The target is a DUF6932 family protein from Marinomonas.

Target sequence: MSQKETFEPLYNGGFHVKTLGQIKSELVDAFPLSQTRLILFNKFSLFLDHLINKLHVKPDTIWIDGSYTTVKENPADIDILVVFDKDSANAMSQNNQKDLKQLIANKGFSSLYSCDVYWVSKGDQEMMSYWRGWYGFDRKDNAKGIIKLTMEEPV

Starting nanobody, numbered sequentially: QVQLVESGGGLVQPGGSLRLSCAASGFTLSDYNMGWFRQDPGKEREFVAALRWGPPGTAYADSVKGRFTISRDNAKNTLYLQMNNPKPEDTAVYYCARSVGLFGYREPSDYDYWGQGTQVTVSS

This is the structural model for those sequences.
């Protein structure tokens, strides 16, 4: 999350609901000379597969931010916030909860997917407001759009 | 076996300071959300502070923000509550607690193991 140079955001302030296909079209295909964007998208897809299909986690939503959502040609990673339903996540088996913690909180492990991962519980308004302030503005406090990933159909 | 043992309670003057400790055994403290709650006789336990296992790592009740600080020492597997500028309304029995799962930290129902408590009395 260290950004020394500020790049123009691709989206105006507020939330922008996107499917994986829209993200690929708008953030990968629109940058045909990028050396990183396709690789990052593929790694992000593997992270989602691990979370959703291997661990059977159903996040409430996932926010995407950082330089990946700017005009920067070659971002180094994807910043994401995973929003969990507290009751369903805590109902997972102890082994699956341990694996989830490893996937999202172990920086060495999550960096294999080139994702900078954070998380909150749905309904924790204080922490949701904290992350909206962090993701929804650049370093100069200008409004910056946030992508909300929608999984309208199973991946 | 999971154990939580609070210590450091006692009498403190308004404007002074006191540090509560919670020694944990039977589990790794950093693997859980850990909380401090307080209770007056006949009332429900009230959230004071939590150390969350993920960022941002701390949360506080509004009544204690800026005065109390939660922290931990992983080498000693010990949770702390530093109480600066205590007020008479902070008088209570203070409990530390370990969370049920990875999420939730503000409600007593988010916790399944509790210490026996330590009395803090702030003189009027």

Every structure and binding outcome here is a prediction, and nothing was measured.

## Positions 52 and 104

What happens when the nanobody receives Arg52→Phe and Gly104→Tyr? The predicted effect is strongly negative. Arg52, in CDR2, originally rests against the target's Met127, while Gly104, in CDR3, grazes its Lys86 and Ser121. The mutant cannot be placed reliably, and either new ring could be responsible.

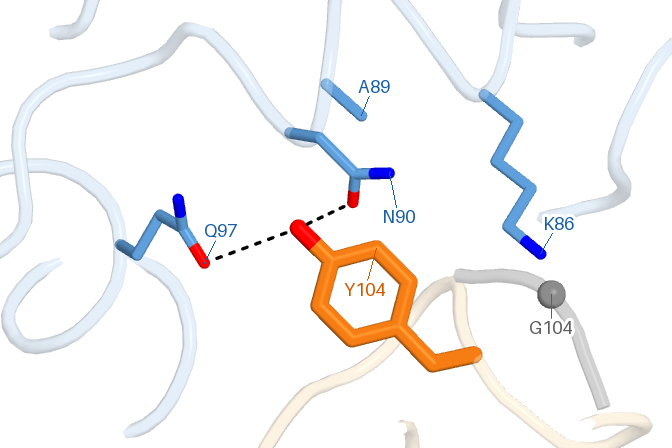
Gly104→Tyr near the target's Lys86 and Asn90, with the old side chain gray, the new one orange and target residues blue. The close-ups each come from a single predicted structure, whose polar contacts are dashed; the text goes by what most predictions agree on, which may be fewer bonds.

## Position 31

Does Asp31→Glu in CDR1 matter? The predicted effect is neutral. Aspartate forms a salt bridge with the target's Lys101, which the longer glutamate only brushes, so that bridge seems dispensable. The starting design stays.

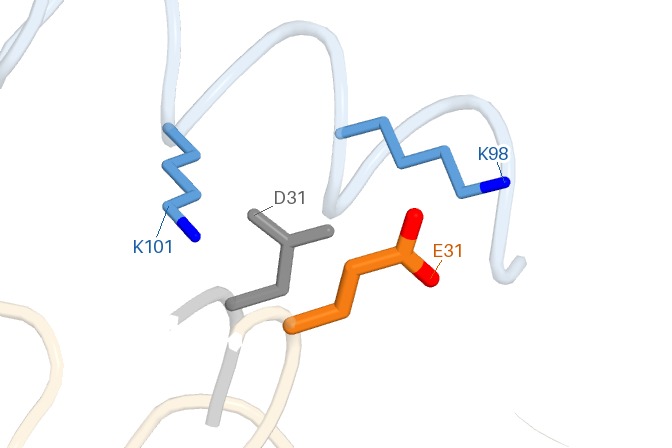
Asp31→Glu beside the target's Lys98 and Lys101.

## Positions 54 and 103

How do Gly54→Met and Phe103→Tyr fare? This mutant is far less likely to bind, by the model. Gly54 in CDR2 skims the target's Trp119, and Phe103 in CDR3 nestles among its Phe84, Lys86, Ala89, Asn90 and Leu100. With added bulk at both positions, no dependable binding arrangement emerges.

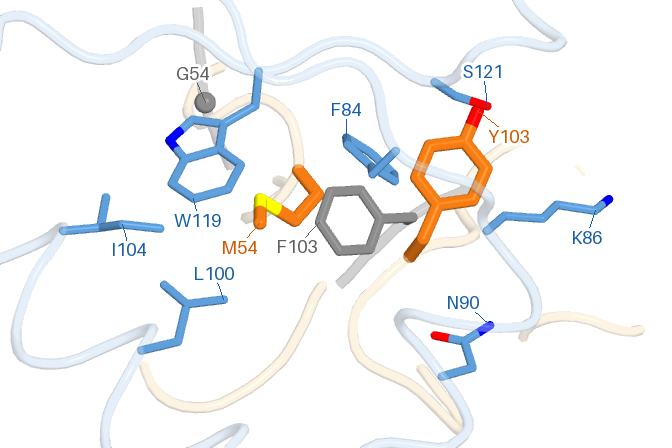
Gly54→Met and Phe103→Tyr near the target's Phe84, Leu100 and Trp119.

## Position 32

What does Tyr32→Arg do in CDR1? Its predicted effect is positive, and it becomes the current lead. Neither side chain holds a steady contact with the target, so the contacts leave this gain unexplained.

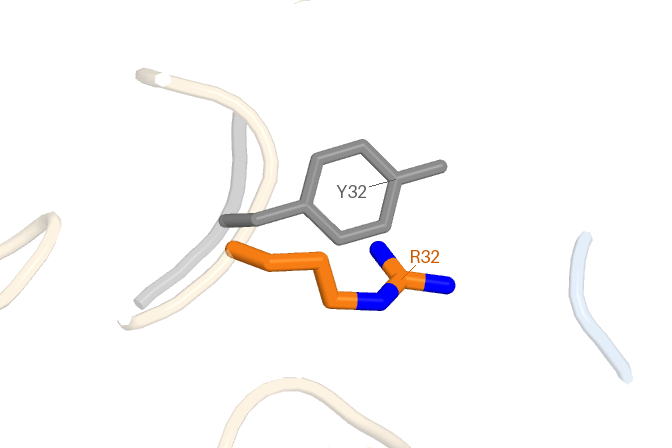
Tyr32→Arg, with no target residue near enough to draw.

## Positions 55 and 102

What follows from Pro55→Leu and Leu102→Gln? Binding becomes less likely, by the model. Position 55 keeps touching the target's Tyr118 but exchanges Trp119 for Asn106 and Trp131. In CDR3, glutamine hydrogen-bonds to the target's Lys101, but loses leucine's packing against Gln97 and Lys101 and its backbone bond to Gln97. Polar contact may be a poor substitute here, though the edits cannot be separated.

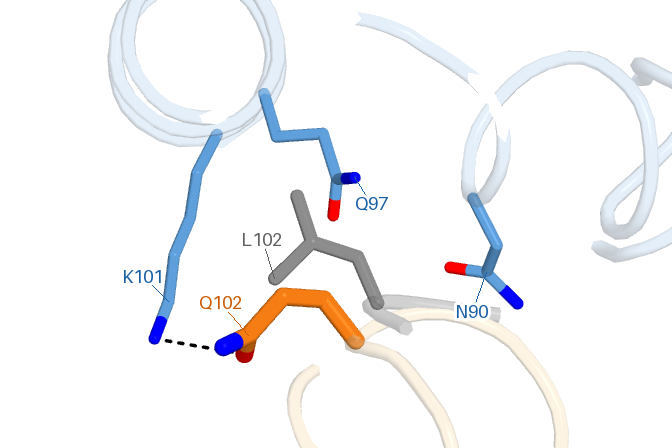
Leu102→Gln beside the target's Asn90, Gln97 and Lys101.

## Position 110

How does Asp110→Asn in CDR3 compare with the current lead? The predicted effect is negative. Aspartate makes a salt bridge with the target's Lys86, whereas asparagine, similar in size but uncharged, hardly reaches it. The charge probably matters, although the bridge from the nanobody's Lys65 to the target's Glu126 also disappears.

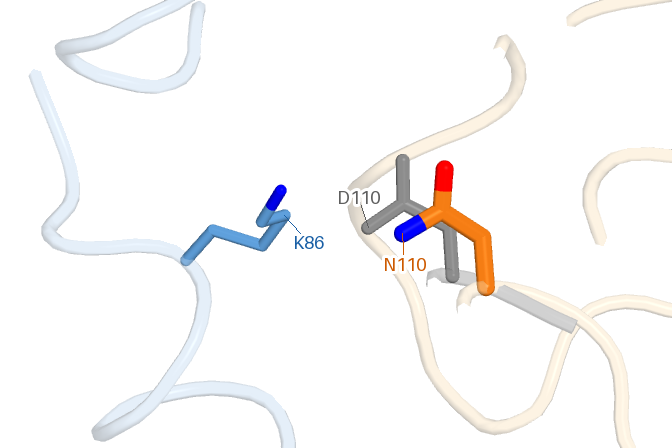
Asp110→Asn beside the target's Lys86.

## Positions 103 and 104

And Phe103→Tyr combined with Gly104→Ala? The model makes binding far less likely. Tyrosine keeps most of phenylalanine's neighbors and adds hydrogen bonds to the target's backbone at Gln97 and Lys101, while position 104 remains peripheral. The nanobody's Ser30 and Leu102 lose backbone bonds to those same residues. The new bonds may displace more useful ones, but alanine could also constrain the loop.

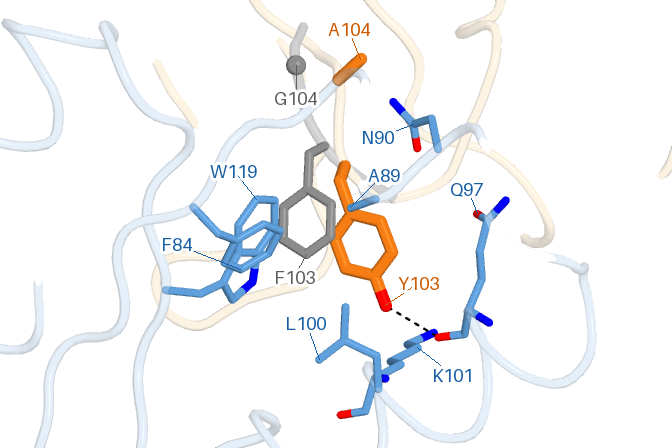
Phe103→Tyr and Gly104→Ala near the target's Phe84, Gln97 and Lys101.

## Positions 54 and 103

What comes of Gly54→Val with Phe103→Val? The predicted effect is positive, and both edits enter the current lead. The nanobody shifts, and Val54 settles against the target's Phe84, Trp119 and Val120, where glycine offered almost nothing. Val103 gives up the target's Leu100 and Trp119 but keeps Phe84, Lys86, Ala89 and the backbone bond to Asn90. Shrinking one side chain may make room for the other on this hydrophobic patch.

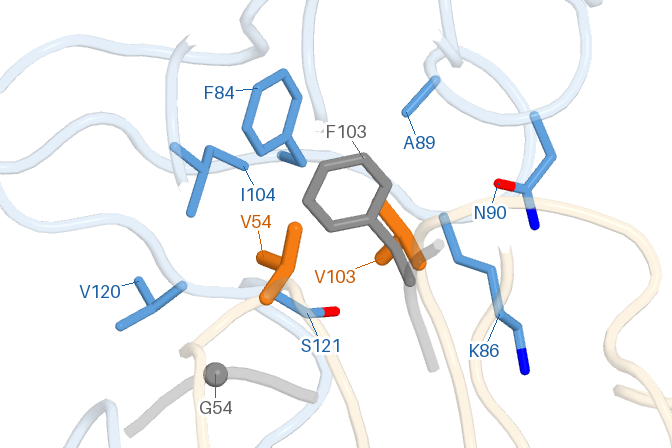
Gly54→Val and Phe103→Val around the target's Phe84, Lys86 and Val120.

## Positions 101 and 102

How does the model judge Gly101→Asn with Leu102→Ile? The predicted effect is sharply negative. The nanobody's Gly101 lies lightly against the target's Asn90 and Gln97, and Leu102 bonds to both through its backbone while leaning on the target's Leu100 and Lys101. The mutant's placement is too uncertain to show what changes.

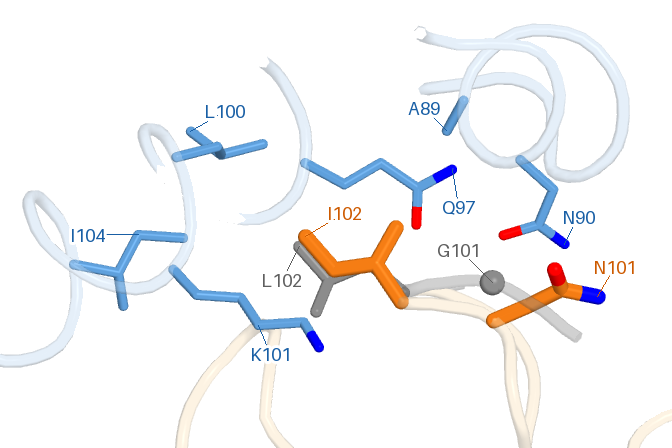
Gly101→Asn and Leu102→Ile near the target's Asn90, Gln97 and Leu100.

## Positions 53 and 102

What about Trp53→Phe with Leu102→Ile? This pair is less likely to bind, by the model. In CDR2, the smaller ring keeps the target's Lys101 but loses Ala105. Isoleucine retains leucine's contacts and adds packing on the target's Ala89 and Gln97. Elsewhere, the nanobody's Asp31 loses salt bridges to Lys98 and Lys101, and its Asp62 nears the target's like-charged Glu126. No single cause stands out.

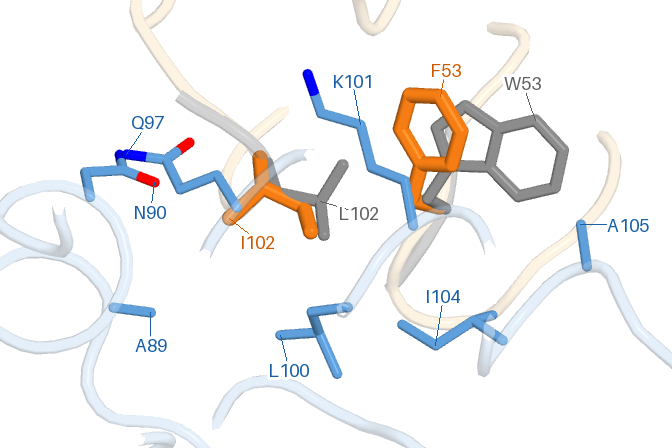
Trp53→Phe and Leu102→Ile near the target's Gln97, Lys101 and Ala105.

## Position 103

What does Val103→Met change? The predicted effect is strongly negative. Valine fits against the target's Phe84, Lys86 and Ala89, but with methionine no reliable complex is found. With Val54 now sharing the patch, a long, flexible side chain may lack room.

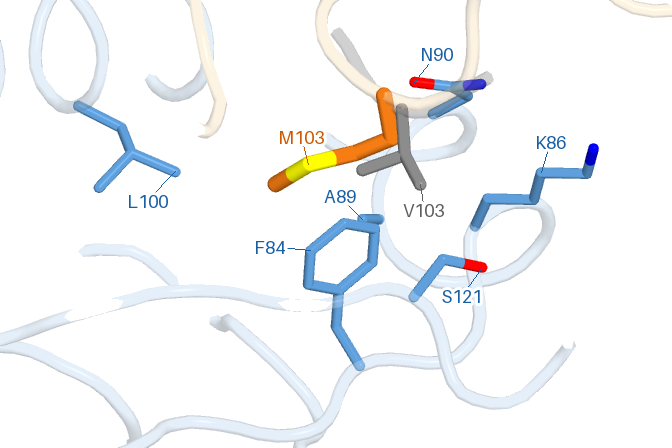
Val103→Met among the target's Phe84, Lys86 and Ala89.

## Position 101

How does Gly101→Asp do alone? By the model, it is less likely to bind. Aspartate sits against the target's Asn90, which glycine only skims, and the nanobody's Asp31 again loses its salt bridges. A negative charge without a positive partner may cost more than the packing returns.

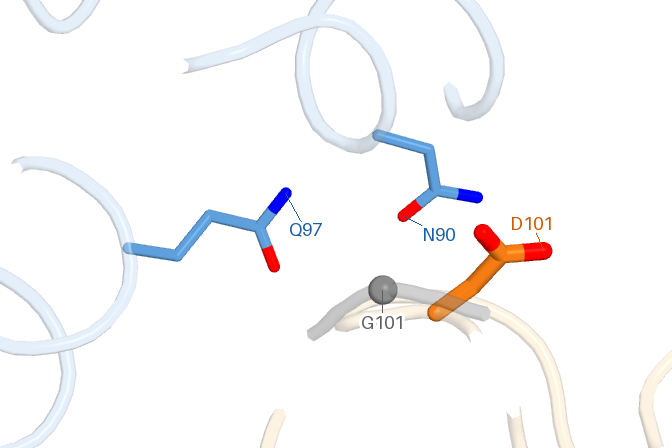
Gly101→Asp beside the target's Asn90 and Gln97.

## Positions 53 and 101

What happens when Trp53→Phe joins Gly101→Asn? The mutant is more likely to bind, by the model, and becomes the current lead. Phenylalanine preserves tryptophan's contacts with the target's Lys101 and Ala105, and asparagine rests on Asn90 without adding charge. The nanobody's Asp31 and Val100 gain backbone bonds to Lys101, perhaps offsetting a lost salt bridge and Arg32's like charge nearby. Neither edit earns sole credit. Each fared poorly alongside Leu102→Ile, which casts suspicion on the isoleucine.

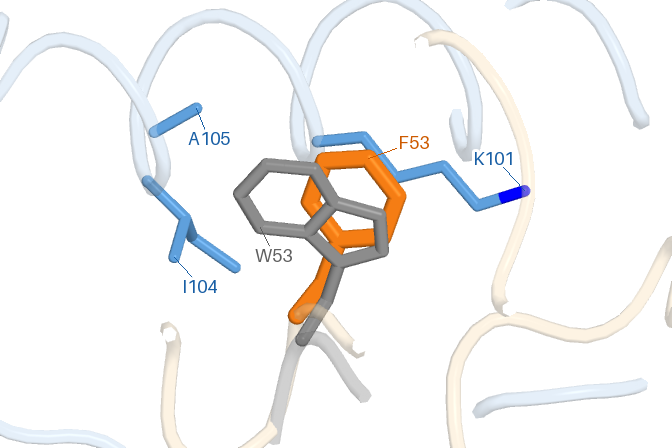
Trp53→Phe beside the target's Lys101, Ile104 and Ala105.

## Position 53

Does Phe53→Tyr make a difference? The predicted effect is large and negative. Phenylalanine lies on the target's helix at Lys101 and Ala105, but adding a hydroxyl leaves no trustworthy placement. Since the larger tryptophan was tolerated earlier, the hydroxyl's position or polarity is a likelier problem than overall size.

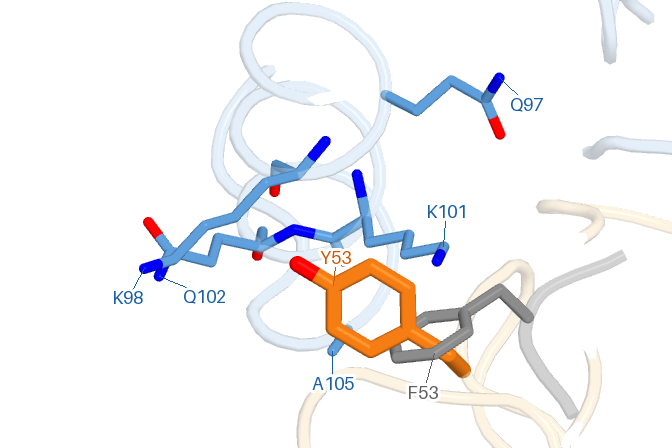
Phe53→Tyr laid onto the earlier design's pose, near the target's Lys101 and Ala105.

## Positions 102 and 105

What results from Leu102→Val and Tyr105→Ala in CDR3? Binding is far less likely, by the model. Leucine contacts the target's Phe84, Gln97 and Lys101, while tyrosine only grazes its Asp124. The mutant has no dependable pose. Valine may be too short, though losing the tyrosine could also matter.

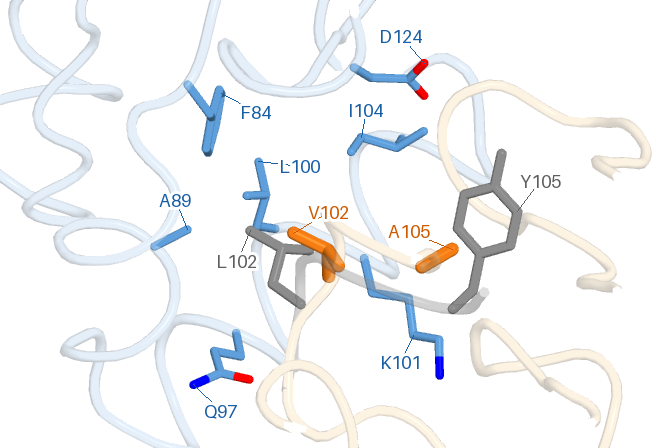
Leu102→Val and Tyr105→Ala near the target's Phe84, Gln97 and Asp124.

## What the predictions favor

The best design carries Tyr32→Arg, Trp53→Phe, Gly54→Val, Gly101→Asn and Phe103→Val. By the model, it is far more likely to bind than the start, and its interface is confidently predicted.

Final sequence: QVQLVESGGGLVQPGGSLRLSCAASGFTLSDRNMGWFRQDPGKEREFVAALRFVPPGTAYADSVKGRFTISRDNAKNTLYLQMNNPKPEDTAVYYCARSVNLVGYREPSDYDYWGQGTQVTVSS

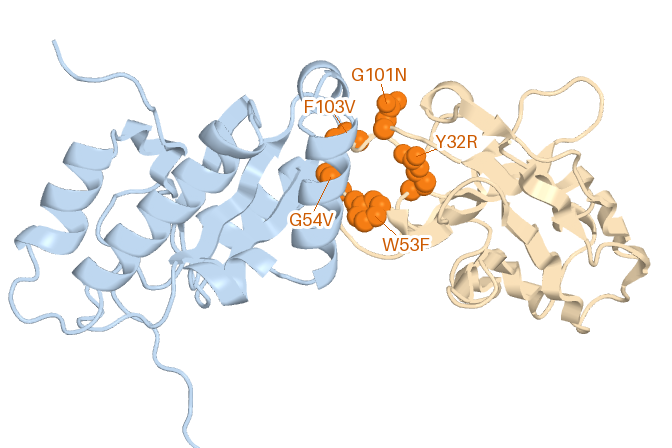
The final complex, with the target pale blue, the nanobody pale orange and changed side chains as orange spheres.

The predictions favor compact hydrophobic side chains around the target's Phe84: the nanobody's Val54 also reaches Trp119 and Val120, while Val103 reaches Lys86. Leucine is favored at nanobody position 102, where every replacement belonged to a losing pair. Backbone bonds from positions 102 and 103 hold the target's Asn90, and from 102 its Gln97.

Position 53 suits phenylalanine against the target's Lys101 and Ala105, position 101 accepts neutral asparagine beside Asn90, and position 110 favors a negative charge facing Lys86. Arg32 is favored too, and in the final design hydrogen-bonds to the target's Gln94.

The predictions argue against tyrosine at 53, methionine at 103, aspartate at 101 and removing the charge at 110. Tyrosine at 103 and replacements for Gly104 also look unfavorable, though these were only tried in pairs.